Substitutions in a nanobody against a DUF6970 domain-containing protein from Hymenobacter

The target is a DUF6970 domain-containing protein from Hymenobacter, possibly shown here as a single domain: MKRTLTLIMLGTLGLNACKKDEVTEDIPGCITQEVEAFTVNSTCKTTGLTTGASVKQYRFQNDLVYVFDEGSCQAGFSLVYNQKCEGIGSLGGFAGSTKINGESFSKAEFMRTIWQN
The binder is a nanobody of 126 residues, and its starting sequence is: QVQLVESGGGLVQAGGSLRLSCAASGNISDNKIMGWYRQTPGSQRELVATIELFAGSTAGNTNYVDSVKGRFTISGDNAKNTVYLQMSSLKPEDTAVYYCNLLQFVRPPPYYEDYWGQGTQVTVSS

Structure prediction before any mutation:
């Protein structure tokens, strides 16, 4: 498997050896594009007191979804995209949202971290 | 560039009903949270109800303040960028200025924009 981003070296080695982007993935190309933009635009970094921005893959309602989490530096919104790169809801934020499509996202199965700041 | 047009406020007797509408126009995202906040003189603006309107969703997540649960229903039409607040069993305590709010998620993430309407008065007489 070839990875163009060595970001896999970010220590999330479940994210295989990217050098970028690795991992065995059939991540949709439109998600990859959103991840690239997100990594450039996200400023919230993990510290002892804050959780930084991240992109994580989950299985939810028998589908793969992608959570673009802005981190805890601000309002703490996460945008959730489906495999077609359509927004399907948000989590956290001012209201502290916990549901997507009317169901608790706590039921989602974590699959892997695509990127972590 | 974004405008919010509110309608449906007014004077109503306790126990009555009103329906508020808010339409967003301009450069509106397909992914947004819309809703209503209210304010009385001397108090902070408080959330009443919100609904998520996302292009890939079939059922938007809603949120209500406890004091209106069972009495108020928020609904939305993402294609028209419009939300409605059906208010039933109105009480004098619901008297306030009601403000429409739009929080829209602009691509690329994590950018978002926040807009407010000018407010509409709801007065519930006893």
């Amino acid at each position: 498997m070839k990875r163009t981003l060595t970001l896999i070296m970010l220590g999330t080695l479940g994210l295989n050896a990217c050098k970028k982007d690795e991992v065995t993935e059939d991540i949709p190309g439109c998600i990859t594009q959103e991840v690239e933009a997100f990594t450039v635009n996200s400023t919230c970094k993990t510290t002892g007191l804050t959780t930084g921005a991240s992109v994580k893959q989950y299985r939810f309602q028998n589908d793969l979804v992608y959570v673009f989490d802005e981190g805890s530096c601000q309002a703490g919104f996460s945008l959730v995209y489906n495999q077609k790169c359509e927004g399907i809801g948000s989590l956290g934020g001012f209201a502290g949202s916990t549901k997507i499509n009317g169901e608790s996202f706590s039921k989602a199965e974590f699959m892997r971290t695509i990127w972590q700041n | 560039q974004v405008q919010l047009v509110e309608s449906g406020g007014g004077l109503v007797q306790a126990g009555g009903s009103l329906r508020l509408s808010c339409a967003a126009s301009g450069n509106i995202s397909d992914n947004k949270i819309m809703g209503w906040y209210r304010q009385t003189p001397g108090s902070q603006r408080e959330l009443v109800a919100t609904i998520e309107l996302f292009a890939g969703s079939t059922a938007g997540n809603t949120n209500y303040v406890d004091s209106v649960k069972g009495r108020f229903t928020i609904s939305g039409d993402n294609a028209k960028n419009t939300v409605y607040l059906q208010m039933s069993s109105l009480k004098p305590e619901d008297t306030a200025v009601y403000y429409c709010n739009l929080l829209q998620f602009v691509r690329p993430p994590p950018y978002y924009e926040d807009y407010w309407g000018q407010g509409t008065q709801v007065t519930v007489s006893s």

Both chains are numbered sequentially from their first residue, so the nanobody numbers do not follow an antibody scheme. Every structure and every binding outcome below was computed from models of the two chains together, and none was measured; whether any of these nanobodies binds in reality is unknown.

The site on the target combines a helix, a sheet and loops. The helix presents Glu34, Ala37, Phe38 and Asn41. Strands supply Phe68, Phe77, Leu79 and Tyr81, along with the edge formed by Ile88, Gly89 and Ser90. Loops around Glu86, Ala95, Ser97 and Asn101 complete it. In the starting model, the binder's CDR2 lay along the Gly87 to Ser90 edge, with Glu52 hydrogen bonded to Ser90 and Phe54 against Leu79 and Ile88. Its CDR3 covered the helix and the aromatic patch, with Arg107 in a salt bridge to Glu34 and a run of prolines, 108 to 110, against Ala37, Phe38 and Asn41.

The first mutant carried Tyr112Gln, near the end of CDR3, and the substitution is predicted to be neutral. Tyr112 had rested on the target's Phe77. Gln112 instead made a hydrogen bond to Glu70, while the binder's Ile33 moved onto Phe77 and Leu103 lost its contact with Phe94. A polar contact probably made up for the lost aromatic one. The parent sequence stayed unchanged.

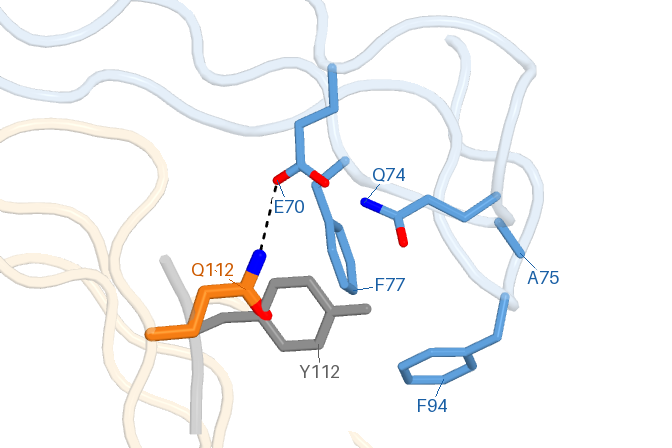
Close-up of Tyr112Gln, with the target's Glu70, Phe77 and Phe94 among the residues in blue, the old side chain in gray and the new one in orange. The close-ups each come from a single predicted structure, whose polar contacts are dashed; the discussion ignores those that don't recur across predictions.

The next mutant, Phe54Met in CDR2, is also predicted to be neutral. Met54 kept all of the phenylalanine's contacts, with Leu79, Gly87, Ile88 and Gly89 of the target. Both side chains are large and hydrophobic, which likely explains the tolerance. The parent sequence kept Phe54.

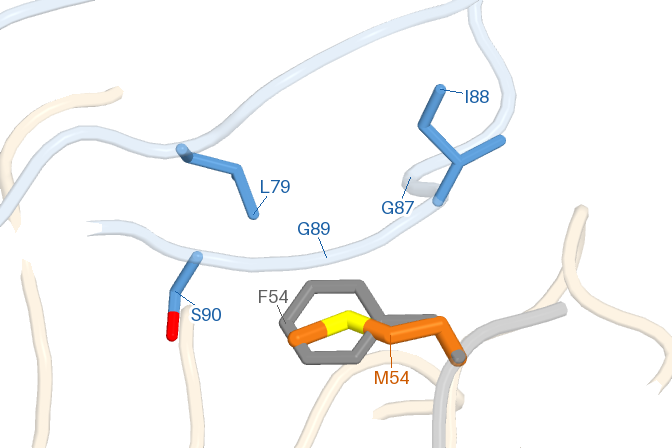
Close-up of Phe54Met, with the target's Leu79, Gly87, Ile88, Gly89 and Ser90.

Lys32Val, in CDR1, came next and is predicted to improve binding. Neither side chain had a lasting contact with the target. The visible change was at the binder's Asn63, which gained contact with Ala95 and a hydrogen bond to Ser97. How residue 32 would cause that is not clear from the contacts. Val32 was carried forward into the parent sequence.

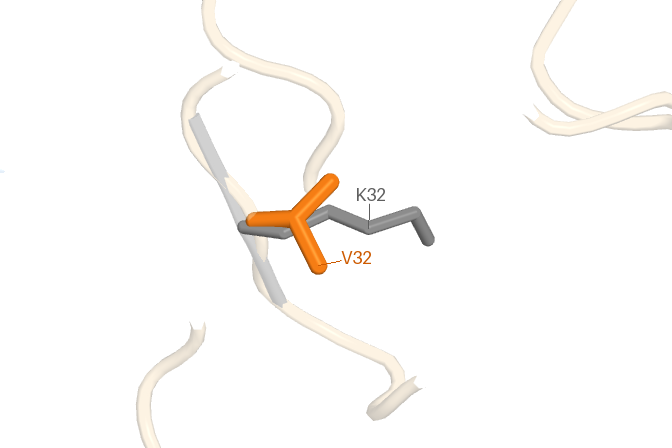
Close-up of Lys32Val, where no target residue is close enough to be drawn.

Glu52Asn + Pro109Met + Pro110Leu changed CDR2 and CDR3 together, and predicted affinity decreases sharply. Glu52 had hydrogen bonded to both the side chain and the backbone of Ser90; Asn52 only grazed Ile88. Met109 lost the contacts Pro109 had made with Phe38 and Phe68. Leu110 gained ground, touching Phe38, Phe68 and Tyr81, with its backbone hydrogen bonded to Glu34. The shorter, uncharged asparagine is probably a poor stand-in for glutamate, but the three effects cannot be separated. The parent sequence was retained.

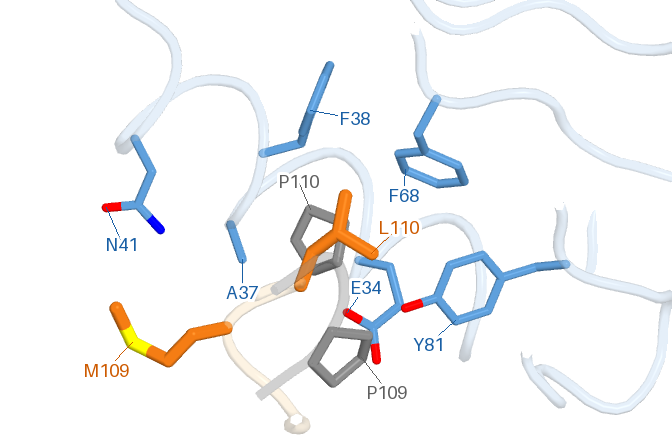
Close-up of Pro110Leu and Pro109Met, the old binder laid onto the new pose, with the target's Glu34, Ala37, Phe38, Asn41, Phe68 and Tyr81.

Asn31Ile + Ser57Trp + Ala59Lys is predicted to be strongly deleterious. Ile31, in CDR1, gained contacts with Leu79, Tyr81 and Gly87, where Asn31 had only brushed Gly87. In CDR2, Ser57 had touched Ile88 and hydrogen bonded to Asn101; Trp57 kept only a contact with Asn101, and Lys59 reached nothing. The backbone hydrogen bond between the binder's Gly56 and the target's Gly87 also disappeared. Tryptophan may simply be too bulky where a serine had fitted. None of the three was kept.

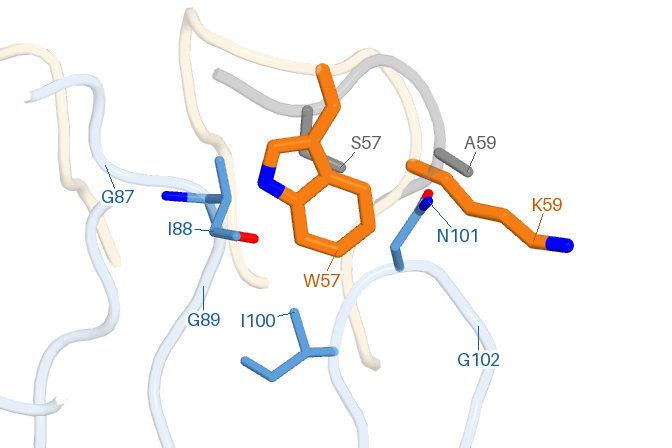
Close-up of Ser57Trp and Ala59Lys, with the target's Gly87, Ile88, Gly89, Ile100, Asn101 and Gly102.

Ser57Thr + Pro108Thr + Tyr112Phe is likewise predicted to impair binding severely. Thr57 lost the hydrogen bond to Asn101 and most of the contact with Ile88. Thr108 no longer touched Ala37, and Phe112 shifted from Phe77 to Ala75. Nearby, Pro109 and Pro110 both came away from Phe38. The loss of hydrophobic contact along the helix probably contributed, although no single substitution can be blamed. The parent sequence stood.

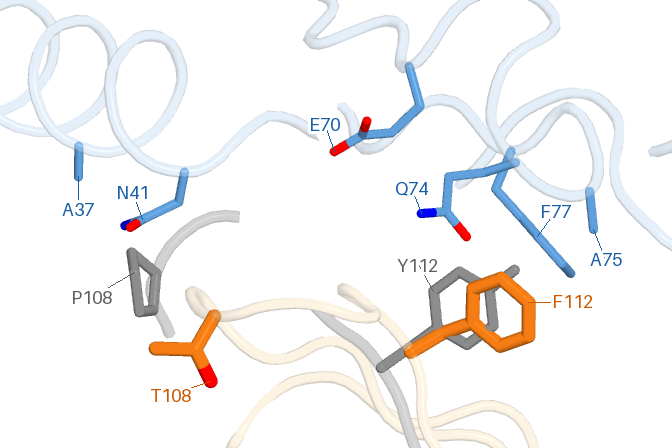
Close-up of Tyr112Phe and Pro108Thr, with the target's Ala37, Asn41, Glu70, Gln74, Ala75 and Phe77.

Pro110Ala, tested alone in CDR3, is predicted to be neutral. Pro110 had sat against Phe38 and Asn41; the smaller Ala110 lay against Glu70 instead. Pro108 took over the contacts with Phe38 and Asn41, and Pro109 reached Glu34. This compensation by neighboring prolines probably offset the loss. The parent sequence kept Pro110.

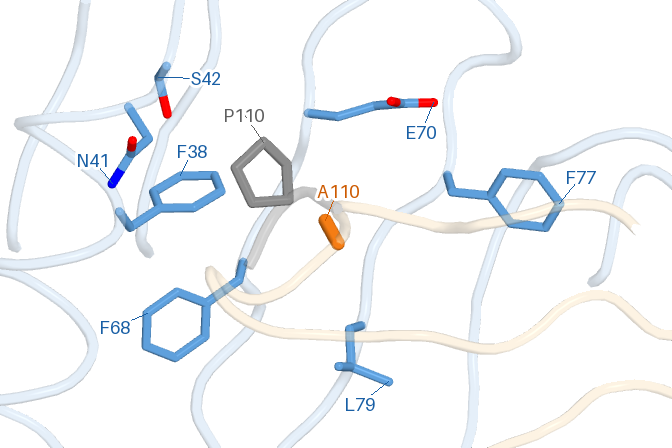
Close-up of Pro110Ala, with the target's Phe38, Asn41, Glu70, Phe77 and Leu79 among the residues drawn.

With Gly56Pro + Pro110Ile + Tyr111Leu, predicted affinity decreases. Pro56 lost the backbone hydrogen bond to Gly87 and rested on Glu86, and Ser57 beside it lost both Ile88 and Asn101. Leu111 gave up the contact and hydrogen bond that Tyr111 had made with Asn41. Ile110, by contrast, spread over Phe38, Glu70, Phe77, Ser78 and Leu79. Proline's rigid ring probably disturbed CDR2, outweighing what Ile110 gained. The mutant was set aside.

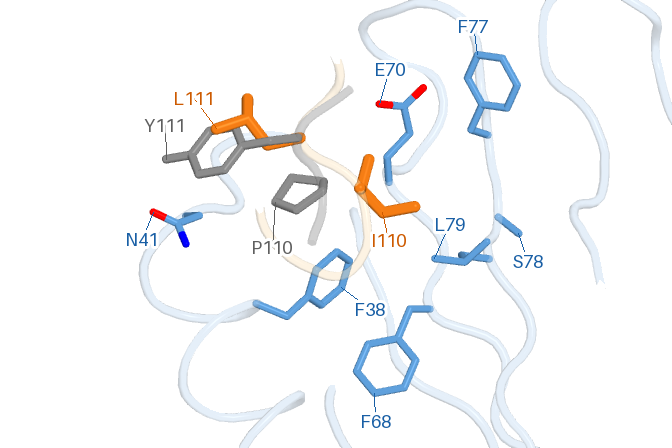
Close-up of Pro110Ile and Tyr111Leu, with the target's Phe38, Asn41, Phe68, Glu70, Phe77, Ser78 and Leu79.

Asp30Asn + Val32Lys + Tyr111Arg put the original lysine back at position 32, and the combination is predicted to be neutral. Residues 30 and 32 had no lasting contact before or after. Arg111 lost everything Tyr111 had made with Asn41, and Glu52 lost some of its contact with Gly89 and Ser90. The tyrosine's hydrogen bond therefore seems dispensable, unless another substitution in the group offset its loss. The parent sequence did not change.

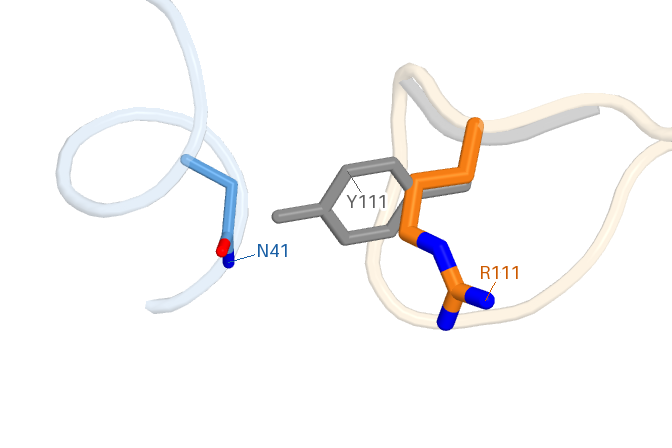
Close-up of Tyr111Arg, with the target's Asn41.

Glu52Tyr, on its own, is predicted to be severely deleterious. Glu52 had held Ser90 through hydrogen bonds to its side chain and backbone, and had also touched Gly89. With Tyr52 the model gave no trustworthy placement of the binder, so the new contacts cannot be read. A bulky, uncharged aromatic ring probably cannot do the work of the carboxylate. Glu52 remained.

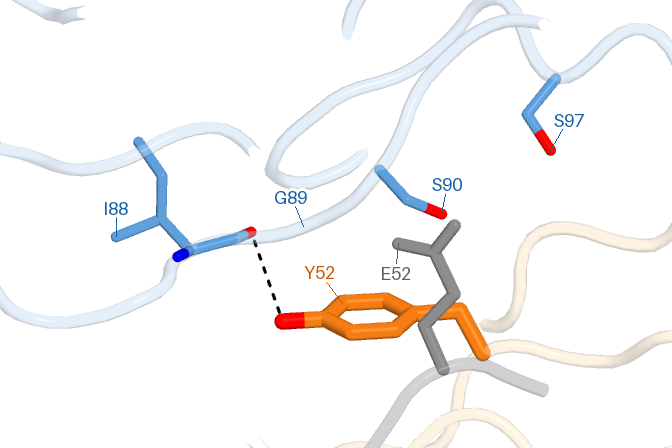
Close-up of Glu52Tyr, with the target's Ile88, Gly89, Ser90 and Ser97.

Ala55Asn, at the tip of CDR2, is predicted to be neutral. Both side chains did no more than brush Gly87, so little was available to gain or lose. The parent sequence kept Ala55.

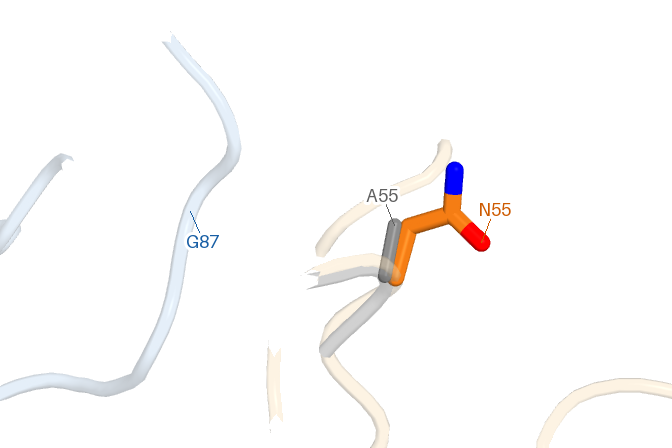
Close-up of Ala55Asn, with the target's Gly87.

Asn31Leu + Phe105Leu + Pro109Thr is predicted to impair binding greatly. Leu31 gained contacts with Leu79 and Gly87. Leu105 stayed on Phe77 and Leu79 but lost Ser90, which Phe105 had touched. Thr109 exchanged firm contact with Phe38 and Phe68 for faint touches on several residues. A small polar side chain is probably a weak match for that aromatic pair, though the loss of Phe105 could matter as much. The parent sequence was kept.

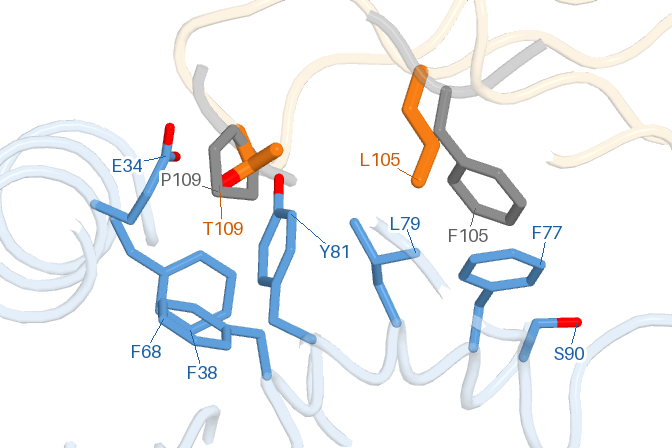
Close-up of Pro109Thr and Phe105Leu, with the target's Phe38, Phe68, Phe77, Leu79 and Ser90 among the residues drawn.

Asn31Met + Pro109Leu + Tyr111Arg is predicted to be beneficial. Met31 reached Tyr81 and Gly87. Leu109 kept Phe38 and Phe68 and added Leu79 and Tyr81, while Arg111 again left Asn41 without a contact. In CDR2, Thr58 gained hydrogen bonds to Asn101 from both its backbone and its side chain. The added hydrophobic contact from Met31 and Leu109 is a plausible source of the gain, but their shares are unknown. All three substitutions joined the parent sequence.

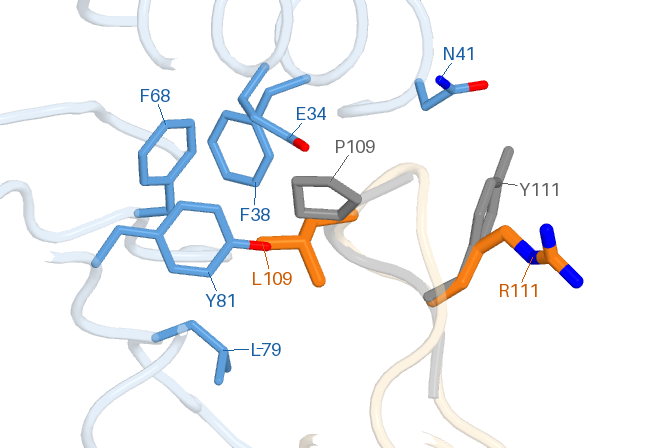
Close-up of Pro109Leu and Tyr111Arg, with the target's Glu34, Phe38, Asn41, Phe68, Leu79 and Tyr81.

Gly56Asp + Arg107Phe + Tyr112Gly is predicted to be strongly deleterious. In the parent sequence, Gly56 shared a backbone hydrogen bond with Gly87, Tyr112 lay on Phe77, and Arg107 combined a salt bridge to Glu34 with hydrogen bonds to Tyr81 and the backbone of Cys85. The mutant's placement was too uncertain to read contacts from. Phenylalanine cannot form a salt bridge, so the loss of Arg107 probably weighed heavily, though the grouping leaves this unproven. The parent sequence was unchanged.

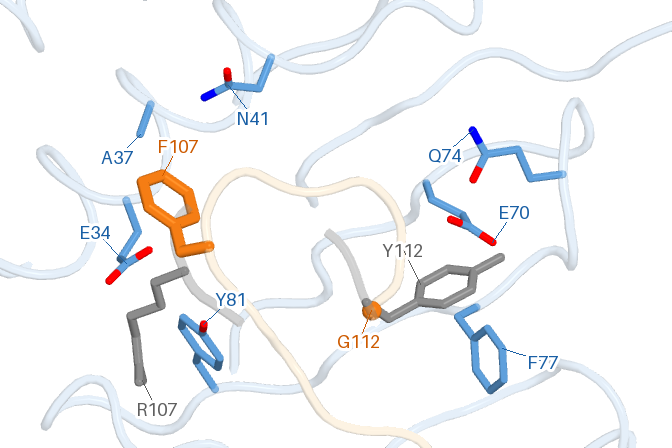
Close-up of Arg107Phe and Tyr112Gly, the variant laid onto the earlier design's pose, with the target's Glu34, Glu70, Phe77 and Tyr81 among the residues drawn.

For Phe54Leu + Leu109Arg + Tyr112Arg, predicted affinity decreases. Leu54 held Ile88 and Gly89 but lost Leu79 and Gly87. Arg109 hydrogen bonded to Tyr81 but left Phe38 and Phe68. Arg112 formed a salt bridge with Glu70 and stayed on Phe77, yet this did not rescue the mutant. Gly56 also lost its backbone bond to Gly87. A charged side chain at 109 is probably unsuited to the aromatic pair. None of these substitutions was carried forward.

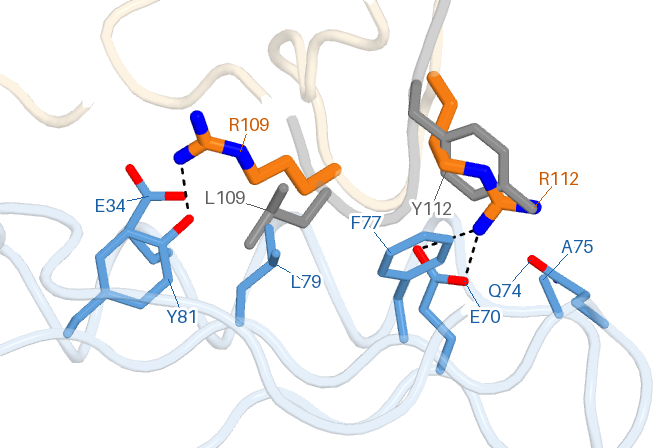
Close-up of Leu109Arg and Tyr112Arg, with the target's Glu34, Glu70, Phe77, Leu79 and Tyr81 among the residues drawn.

Phe54His + Leu109Tyr + Pro110Leu is predicted to impair binding severely. His54 lost Leu79 and Gly87. Tyr109 moved to Asn41, hydrogen bonding to its backbone, while Leu110 took over the four residues Leu109 had covered: Phe38, Phe68, Leu79 and Tyr81. Elsewhere, hydrogen bonds from Thr58 to Asn101 and from Asn63 to Ser97 were lost. The more polar histidine probably suits the hydrophobic part of the edge less well than phenylalanine. The parent sequence stayed in place.

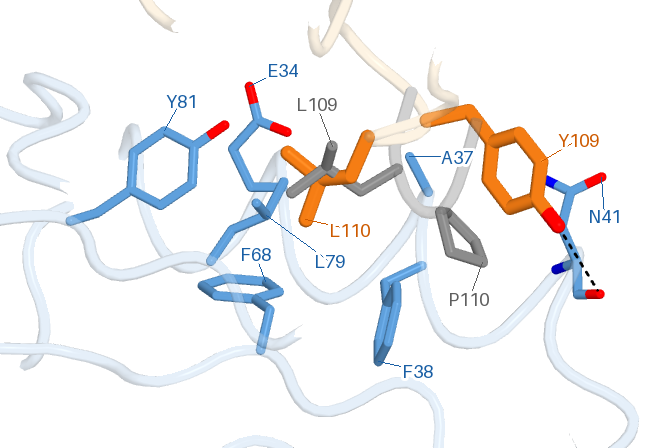
Close-up of Pro110Leu and Leu109Tyr, with the target's Glu34, Ala37, Phe38, Asn41, Phe68, Leu79 and Tyr81.

Leu53Arg + Val106Arg + Tyr112Ser is predicted to improve binding. None of the new side chains made a lasting contact, and Ser112 gave up the tyrosine's place on Phe77. The one contact gained was a closer approach of Arg107 to Glu34. The two added positive charges may favor a site that contains Glu34, Glu70 and Glu86, but the contacts do not show this directly. Arg53, Arg106 and Ser112 entered the parent sequence.

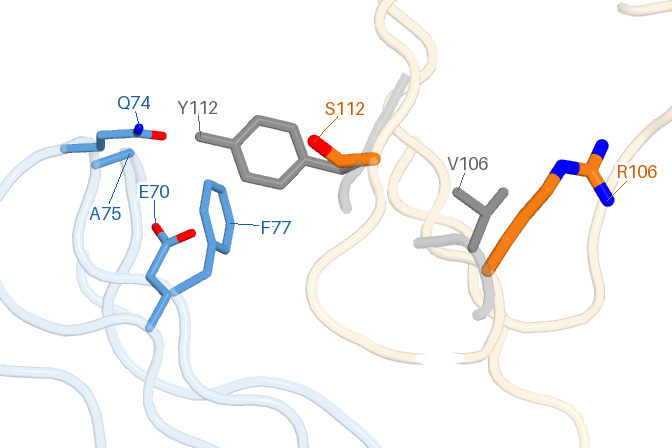
Close-up of Tyr112Ser and Val106Arg, with the target's Glu70, Gln74, Ala75 and Phe77.

Asp30Asn + Met31Asn + Arg53Pro is predicted to be severely deleterious. Met31 had touched Tyr81 and Gly87, whereas residues 30 and 53 had no lasting contact. The model again lacked a dependable pose. Losing the methionine's hydrophobic contact may have hurt, but the starting sequence also had Asn31, so Pro53 or the combination could be responsible. The parent sequence was retained.

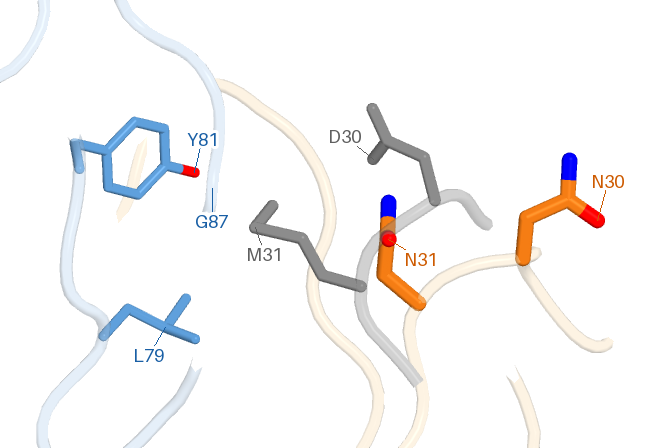
Close-up of Met31Asn and Asp30Asn, with the target's Leu79, Tyr81 and Gly87.

The best design overall is therefore the mutant that introduced Arg53, Arg106 and Ser112 on top of Met31, Val32, Leu109 and Arg111. It is predicted to bind far better than the starting sequence, and its modeled interface is confident. Its sequence is: QVQLVESGGGLVQAGGSLRLSCAASGNISDMVIMGWYRQTPGSQRELVATIERFAGSTAGNTNYVDSVKGRFTISGDNAKNTVYLQMSSLKPEDTAVYYCNLLQFRRPLPRSEDYWGQGTQVTVSS

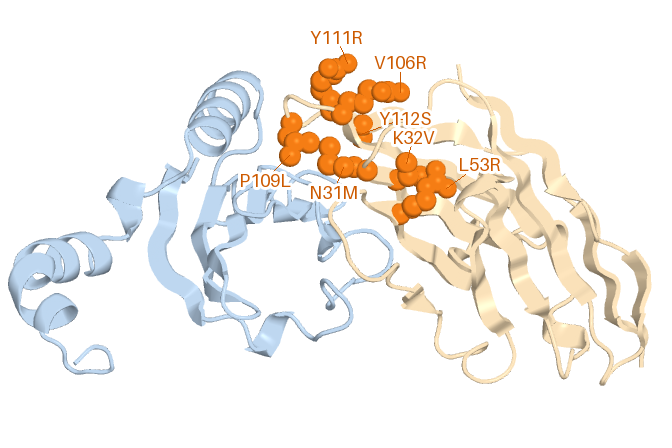
The whole final complex, with the target in pale blue, the binder in pale orange and the side chains that differ from the start as orange spheres.

Taken together, the predictions favor a binder that grips this target from two sides. On the CDR2 side, position 52 calls for glutamate to hydrogen bond with Ser90; this is the clearest lesson, because tyrosine failed there alone and asparagine failed within a group. Position 54 favors a large hydrophobic side chain over Leu79 and Ile88: methionine matched phenylalanine, while leucine and histidine appeared only in weaker groups. Gly56 and Ser57 are best left small, since every group that altered either one lost predicted affinity, though none isolates the cause.

On the CDR3 side, the predictions favor arginine at 107, facing Glu34, Tyr81 and Cys85, and phenylalanine at 105, over Phe77 and Leu79. Each was replaced only once, in a group that failed. Position 109 favors leucine against Phe38, Phe68, Leu79 and Tyr81; threonine, arginine, tyrosine and even methionine came in groups that did worse, so hydrophobicity alone may not be enough. Pro110 can be trimmed to alanine at no predicted cost, but leucine or isoleucine there never appeared in a successful group. Positions 111 and 112 do not need tyrosine, and they tolerated arginine and serine respectively in improved designs.

Methionine at 31 is a reasonable choice beside Tyr81, although isoleucine and leucine gained similar contacts in groups that failed. Valine at 32 helped alone, but restoring lysine within a neutral group leaves its value less certain. Arginines at 53 and 106 look favorable near this acidic site, with the credit shared. The main things to avoid are losing the hydrogen bonds to Ser90, crowding the tight stretch of CDR2, and placing polar or charged side chains against the Phe38 and Phe68 patch.